# Designing a minibinder for an HTH domain-containing protein

The target is an HTH domain-containing protein from a Planctomycetaceae bacterium.

Target sequence: MRYEQSLAIAKRHSRLVALIRSGKYSSPSLAEALEVSEQTIYRDIEFLKAQGLRIGSVRRAKGWAYQLLNESSRVLSQKRSSPQ

Starting binder: SEEEEREEIREELEEVKEALKELVEFLRDLKKESDDNSEAQELYYVARDNLDLLDDLIDDTDDEETLKAILKKYKKKLEEFKEEYKEIKKKLQ

Every structure and every effect on binding described here is a computer prediction, not a measurement.

## 1. What do Leu43Lys, Arg48Lys and Leu53Ala do to the starting binder?

They are predicted to diminish binding, so the starting binder remains the parent sequence. Its second helix sets Leu43 against target Trp64, Leu53 against target Leu69, and Arg48 in a salt bridge with target Glu46. The mutant has no reliable placement. Charging one hydrophobic contact and shrinking another may be responsible.

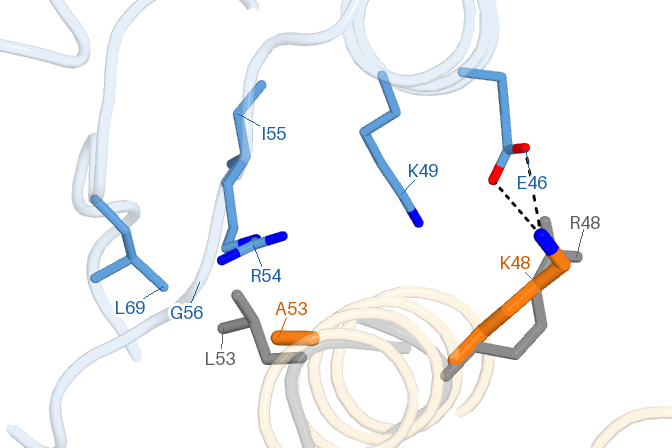
Arg48Lys and Leu53Ala near target Glu46, Lys49 and Leu69, with old side chains gray, new ones orange and target residues blue. Only one of the repeated predictions is pictured each time, with dashes for its possible hydrogen bonds; the text follows the consensus of the predictions, so the two can differ.

## 2. How does the binder fare with Gln41Arg and Glu42Ala?

It ranks lower, and the parent sequence stays. Binder Gln41 hydrogen-bonds to target Gln39 and rests on target Tyr42, while binder Glu42 lies against target Trp64. The mutant cannot be positioned with confidence, so either the added charge or the lost bulk could be the cause.

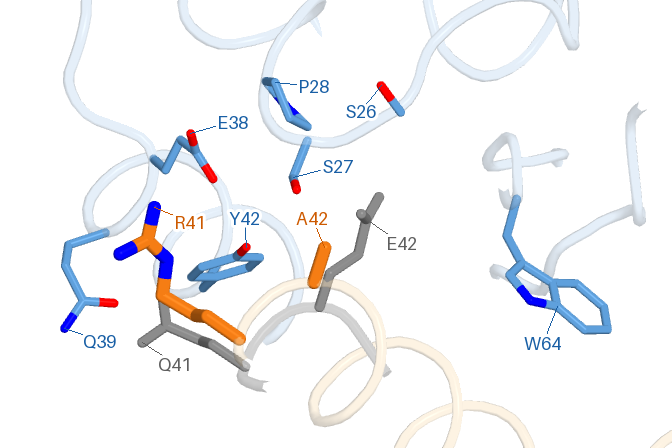
Gln41Arg and Glu42Ala near target Gln39, Tyr42 and Trp64.

## 3. What follows from Tyr45His and Asp49Thr?

The pair is predicted to boost binding and is carried forward. Binder His45 keeps the old tyrosine's contact with target Tyr42. Binder Thr49 trades a salt bridge with target Lys49 for packing against that lysine and target Ile55, which may suit threonine's methyl group. The binder also shifts, moving its Glu42 from target Trp64 to Ser27 and Pro28, so the gain cannot be tied to one contact.

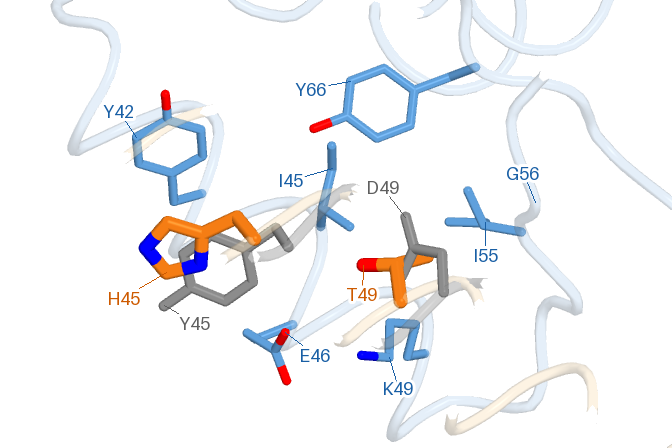
Asp49Thr and Tyr45His near target Tyr42, Lys49 and Ile55.

## 4. What happens with Arg48Ile, Asp62Glu and Glu80Tyr?

The mutant is expected to be a far weaker binder and is dropped. In the parent sequence, Arg48 pairs with target Glu46, loop residue Asp62 only grazes the target, and Glu80 on the third helix lies against target Arg59 and Trp64. No dependable complex emerges. Losing the salt bridge or crowding position 80 could explain this.

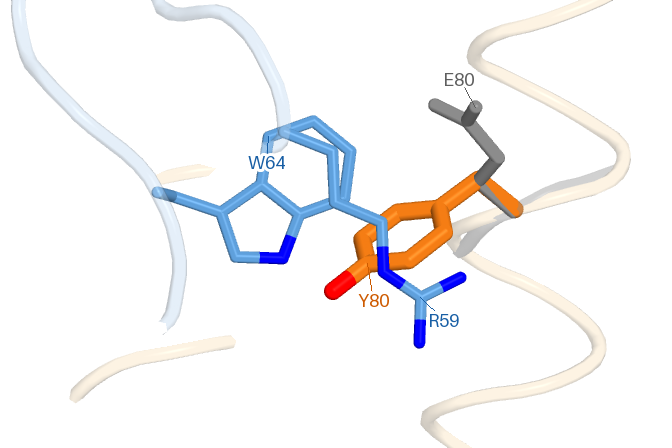
Glu80Tyr near target Arg59 and Trp64, with the mutant overlaid on the earlier pose.

## 5. Where do Gln41Met, Lys77Tyr and Glu87Asp take the design?

It ranks higher and becomes the parent sequence. Binder Lys77 hydrogen-bonded to the backbone of target Ser57. Tyr77 instead bonds to the backbone of target Arg59 and packs against target Val58 and Trp64, plausibly a better use of this hydrophobic surface. Binder Met41 keeps the contact with target Tyr42, and Asp87 makes no lasting contact. The three substitutions' contributions cannot be separated.

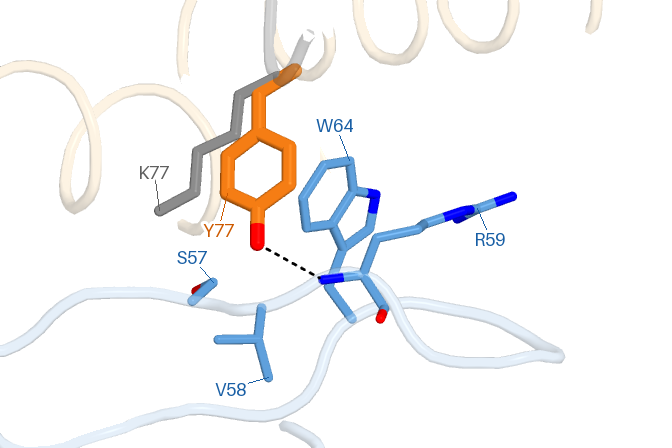
Lys77Tyr near target Ser57, Val58, Arg59 and Trp64.

## 6. What is the effect of Phe81Tyr with Glu84Gln?

Predicted binding diminishes, and neither is kept. Binder Tyr81 still meets target Trp64, as phenylalanine did. Binder Glu84 had a salt bridge to target Arg59 and a hydrogen bond to target Trp64, but Gln84 only brushes them. Binder Tyr77 also leaves target Val58. Either substitution could account for the decline.

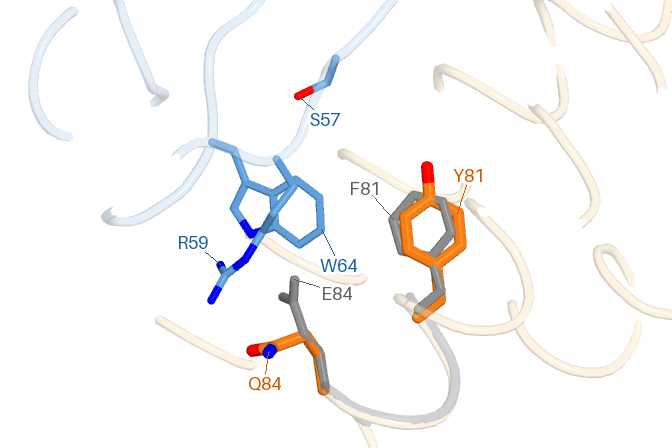
Glu84Gln and Phe81Tyr near target Arg59 and Trp64, with the old binder overlaid on the new pose.

## 7. How do Lys17Ala and Val46Ala compare with the parent sequence?

The mutant is expected to be a stronger binder, and both substitutions are kept. Binder position 17, on the first helix, has no stable target contact before or after. Binder Ala46 touches target Trp64 as valine did, while binder Leu43 regains contact with that tryptophan and Glu42 bonds to its backbone. The smaller side chain may let the helix settle closer, although an indirect effect of Ala17 remains possible.

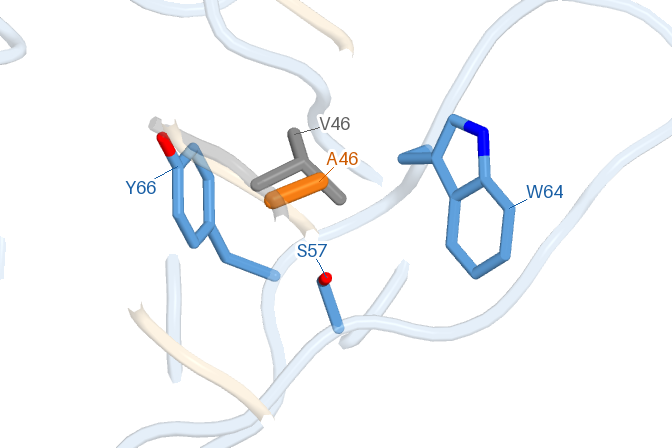
Val46Ala near target Ser57, Trp64 and Tyr66.

## 8. What comes of Glu42Thr and Arg48Tyr?

The mutant ranks about level, so the parent sequence stands. Binder Thr42 hydrogen-bonds to target Ser27 but gives up glutamate's contacts with target Pro28 and Trp64. Binder Tyr48 packs against target Glu46 in place of a salt bridge. The binder shifts, and its His45 gains a hydrogen bond to target Glu46. Gains and losses appear to cancel.

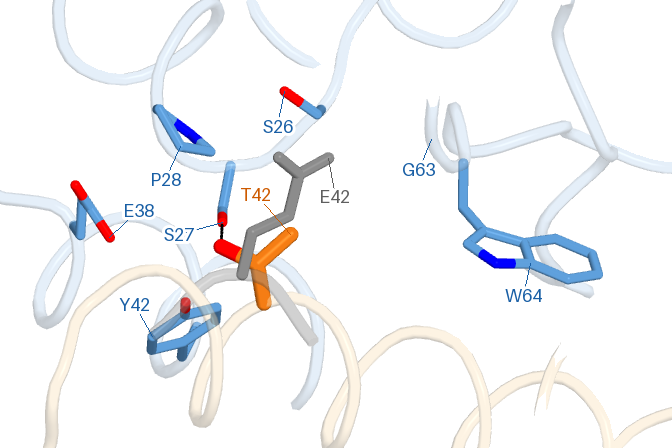
Glu42Thr near target Ser27, Pro28, Tyr42 and Trp64.

## 9. What do Leu43Gln, Ala46Leu and Glu80Gly change?

They are predicted to diminish binding sharply and are discarded. All three binder positions contact target Trp64 in the parent sequence, and the mutant finds no convincing placement. Glutamine adds polarity, leucine adds bulk, and glycine removes a side chain and tends to destabilize helices. Any of these might disrupt the packing around the tryptophan.

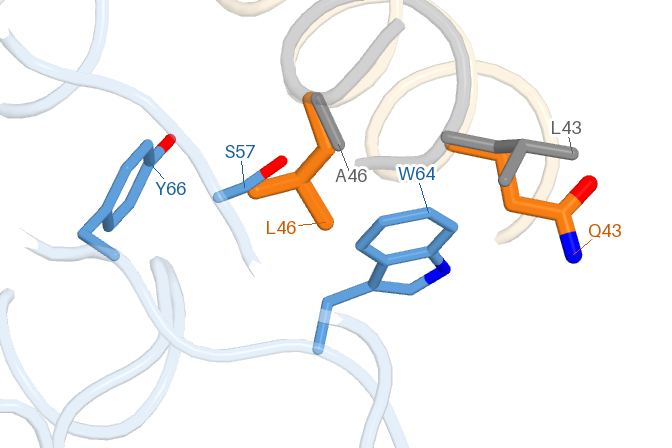
Ala46Leu and Leu43Gln near target Ser57, Trp64 and Tyr66.

## 10. What does Phe81Tyr do alone?

It ranks lower, so phenylalanine stays. Both rings pack against target Trp64, and the contacts do not explain the difference. The added hydroxyl may be unwelcome in a nonpolar spot. This substitution could therefore account for some of mutant 6's decline.

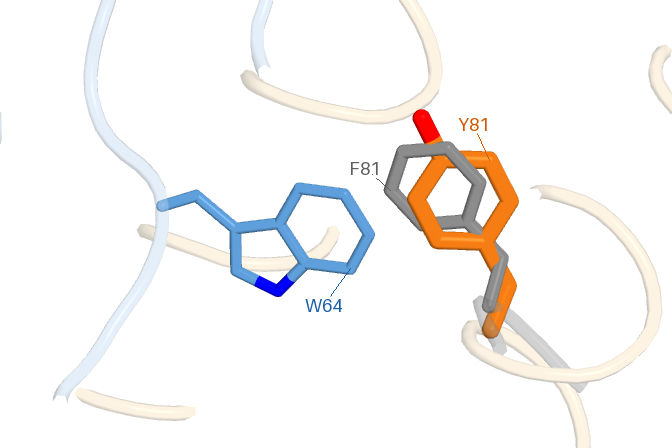
Phe81Tyr beside target Trp64.

## 11. How do Ser38Ala, Asp56Asn and Leu57Tyr fare?

A weaker binder is expected, and the parent sequence is retained. The original residues, all on the binder's second helix, make only glancing contacts. Ala38 loses touch with target Glu38, while Asn56 packs against target Arg54 and Tyr57 against target Leu69. The added packing does not explain the result, but removing a negative charge near the arginine might.

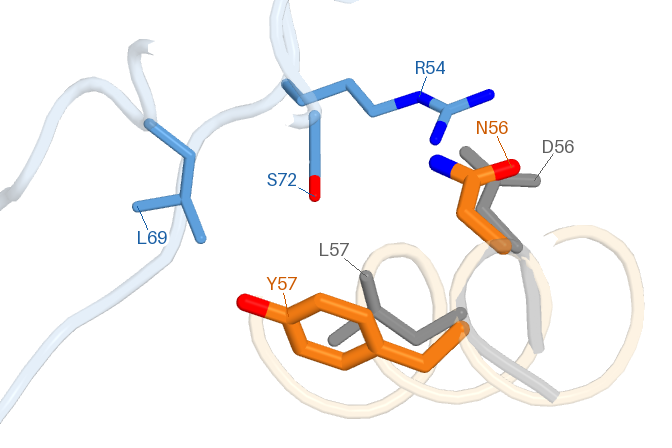
Leu57Tyr and Asp56Asn near target Arg54 and Leu69.

## 12. What happens with Glu84His?

This single substitution is predicted to boost binding and joins the parent sequence. Binder His84 preserves the hydrogen bond to target Trp64 and replaces the salt bridge to target Arg59 with packing. Farther away, binder Ser38 regains a hydrogen bond to target Glu38. Evidently position 84 needs no negative charge, and a flat ring that can hydrogen-bond may fit better.

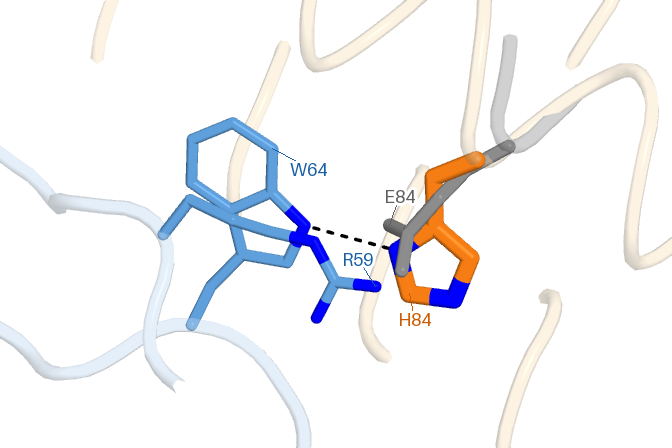
Glu84His beside target Arg59 and Trp64.

## 13. What results from Asn50Gln, Leu53Val and Leu57Tyr?

The mutant ranks lower and is set aside. Binder Asn50 hydrogen-bonds to both the backbone and side chain of target Ser57, whereas the longer Gln50 keeps only the backbone bond. Binder Val53 still touches target Arg54 and Leu69, and Tyr57 rests on that arginine. Binder Thr49 loses target Ile55, suggesting a poorer fit along the strand, though no single substitution can be blamed.

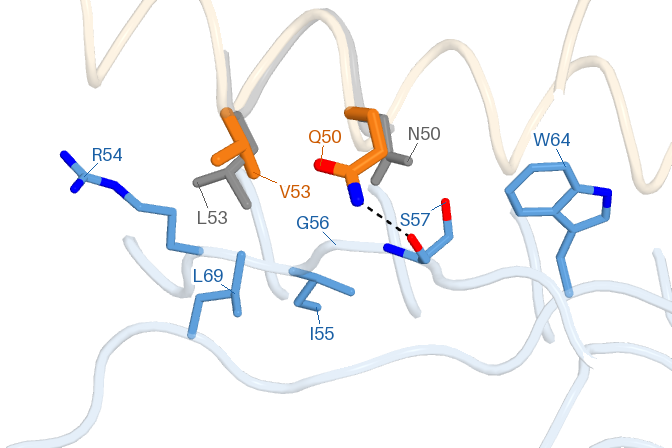
Leu53Val and Asn50Gln near target Arg54, Ser57 and Leu69.

## 14. How does Phe81Ile compare?

Predicted binding is essentially unchanged, and the parent sequence keeps phenylalanine. Binder Ile81 also packs against target Trp64, although binder Asn50 loses its bond to the side chain of target Ser57. Together with the tyrosine result, this suggests that being nonpolar matters more at position 81 than being aromatic.

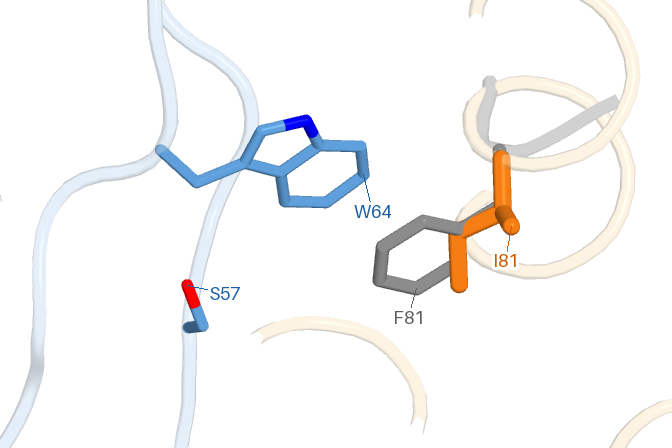
Phe81Ile near target Ser57 and Trp64.

## 15. What does Asn50Tyr do?

It ranks far lower and is not adopted. Binder Asn50 sits against target Ser57, hydrogen-bonded to its backbone and side chain, whereas the mutant has no trustworthy position on the target. Tyrosine is probably too large here and unable to reproduce the amide's bonds.

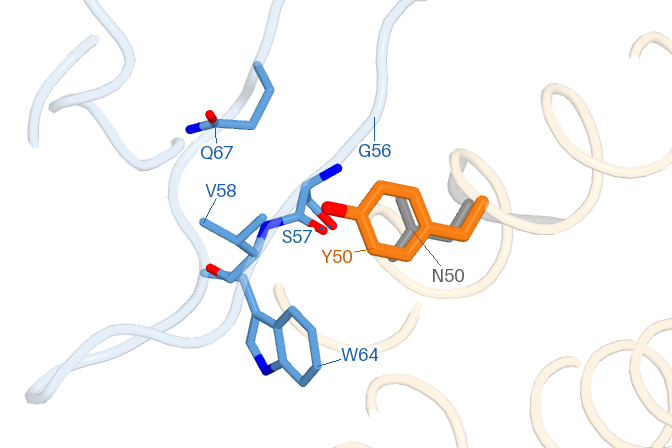
Asn50Tyr near target Gly56, Ser57 and Val58, with the mutant overlaid on the earlier pose.

## 16. What about Glu42Tyr together with Asn50Tyr?

This mutant is expected to be a much weaker binder, leaving the parent sequence in place. Binder Glu42 normally nestles against target Pro28 and Gly63 and bonds to the backbone of target Trp64. No confident arrangement is found, but Asn50Tyr has that effect alone, so little is learned about Glu42Tyr.

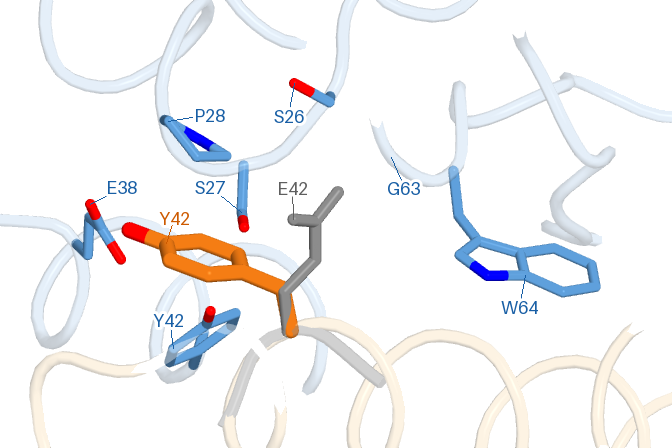
Glu42Tyr near target Pro28, Gly63 and Trp64, with the mutant overlaid on the earlier pose.

## 17. What is the effect of Glu42Asn and Asp60Gly?

They are predicted to diminish binding and are not kept. The shorter binder Asn42 touches target Pro28 and hydrogen-bonds to target Tyr42, but no longer reaches target Gly63 or Trp64. Binder Gly60 loses the salt bridge to target Arg54, although binder Asp56 forms one instead. Either the shorter reach or glycine's flexibility could be the cost.

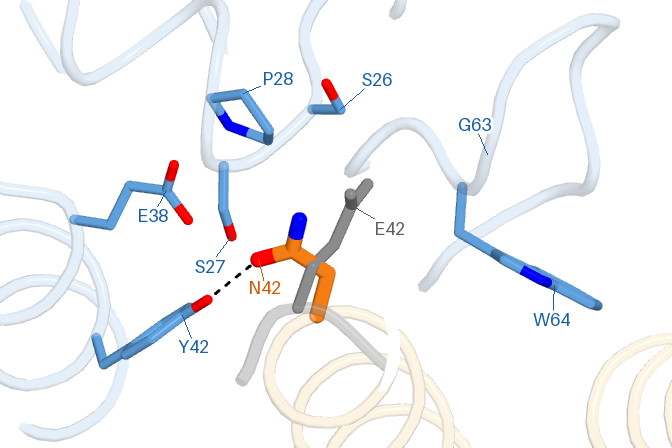
Glu42Asn near target Pro28, Tyr42, Gly63 and Trp64.

## What does this target want from a binder?

Mutant 12 is the best design overall, ranking far higher than the start, with a confidently predicted interface. It carries Lys17Ala, Gln41Met, Tyr45His, Val46Ala, Asp49Thr, Lys77Tyr, Glu84His and Glu87Asp.

Final binder: SEEEEREEIREELEEVAEALKELVEFLRDLKKESDDNSEAMELYHAARTNLDLLDDLIDDTDDEETLKAILKKYKKYLEEFKEHYKDIKKKLQ

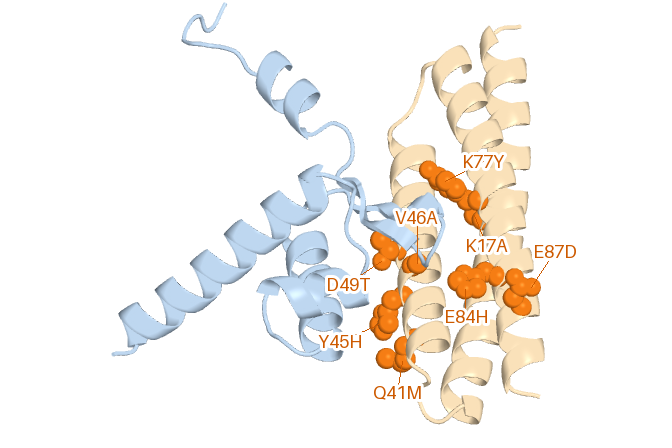
The final complex, with the target pale blue, the binder pale orange and side chains that differ from the start as orange spheres.

The predictions favor surrounding target Trp64 with the binder's second and third helices, using Leu43, a small Ala46, Glu80, a nonpolar residue at 81 and His84. Along the target's neighboring strand, they favor binder Thr49 against Ile55, a compact hydrogen-bonding Asn50 at Ser57, and Tyr77 on Val58.

Elsewhere, the favored design sets binder Met41 and His45 on target Tyr42, Glu42 against target Pro28, and Leu53 on target Leu69. Binder Arg48, Asp52 and Asp60 pair with target Glu46, Lys49 and Arg54, respectively. Most of these preferences are tentative, coming from combined substitutions or modelled contacts alone.

Single substitutions give the clearest predicted guidance: prefer histidine to glutamate at binder position 84, and avoid tyrosine at 81 and especially at 50. More tentatively, the predictions disfavor charged or polar replacements for binder Leu43, bulk at 46, and glycine in the contacting helices.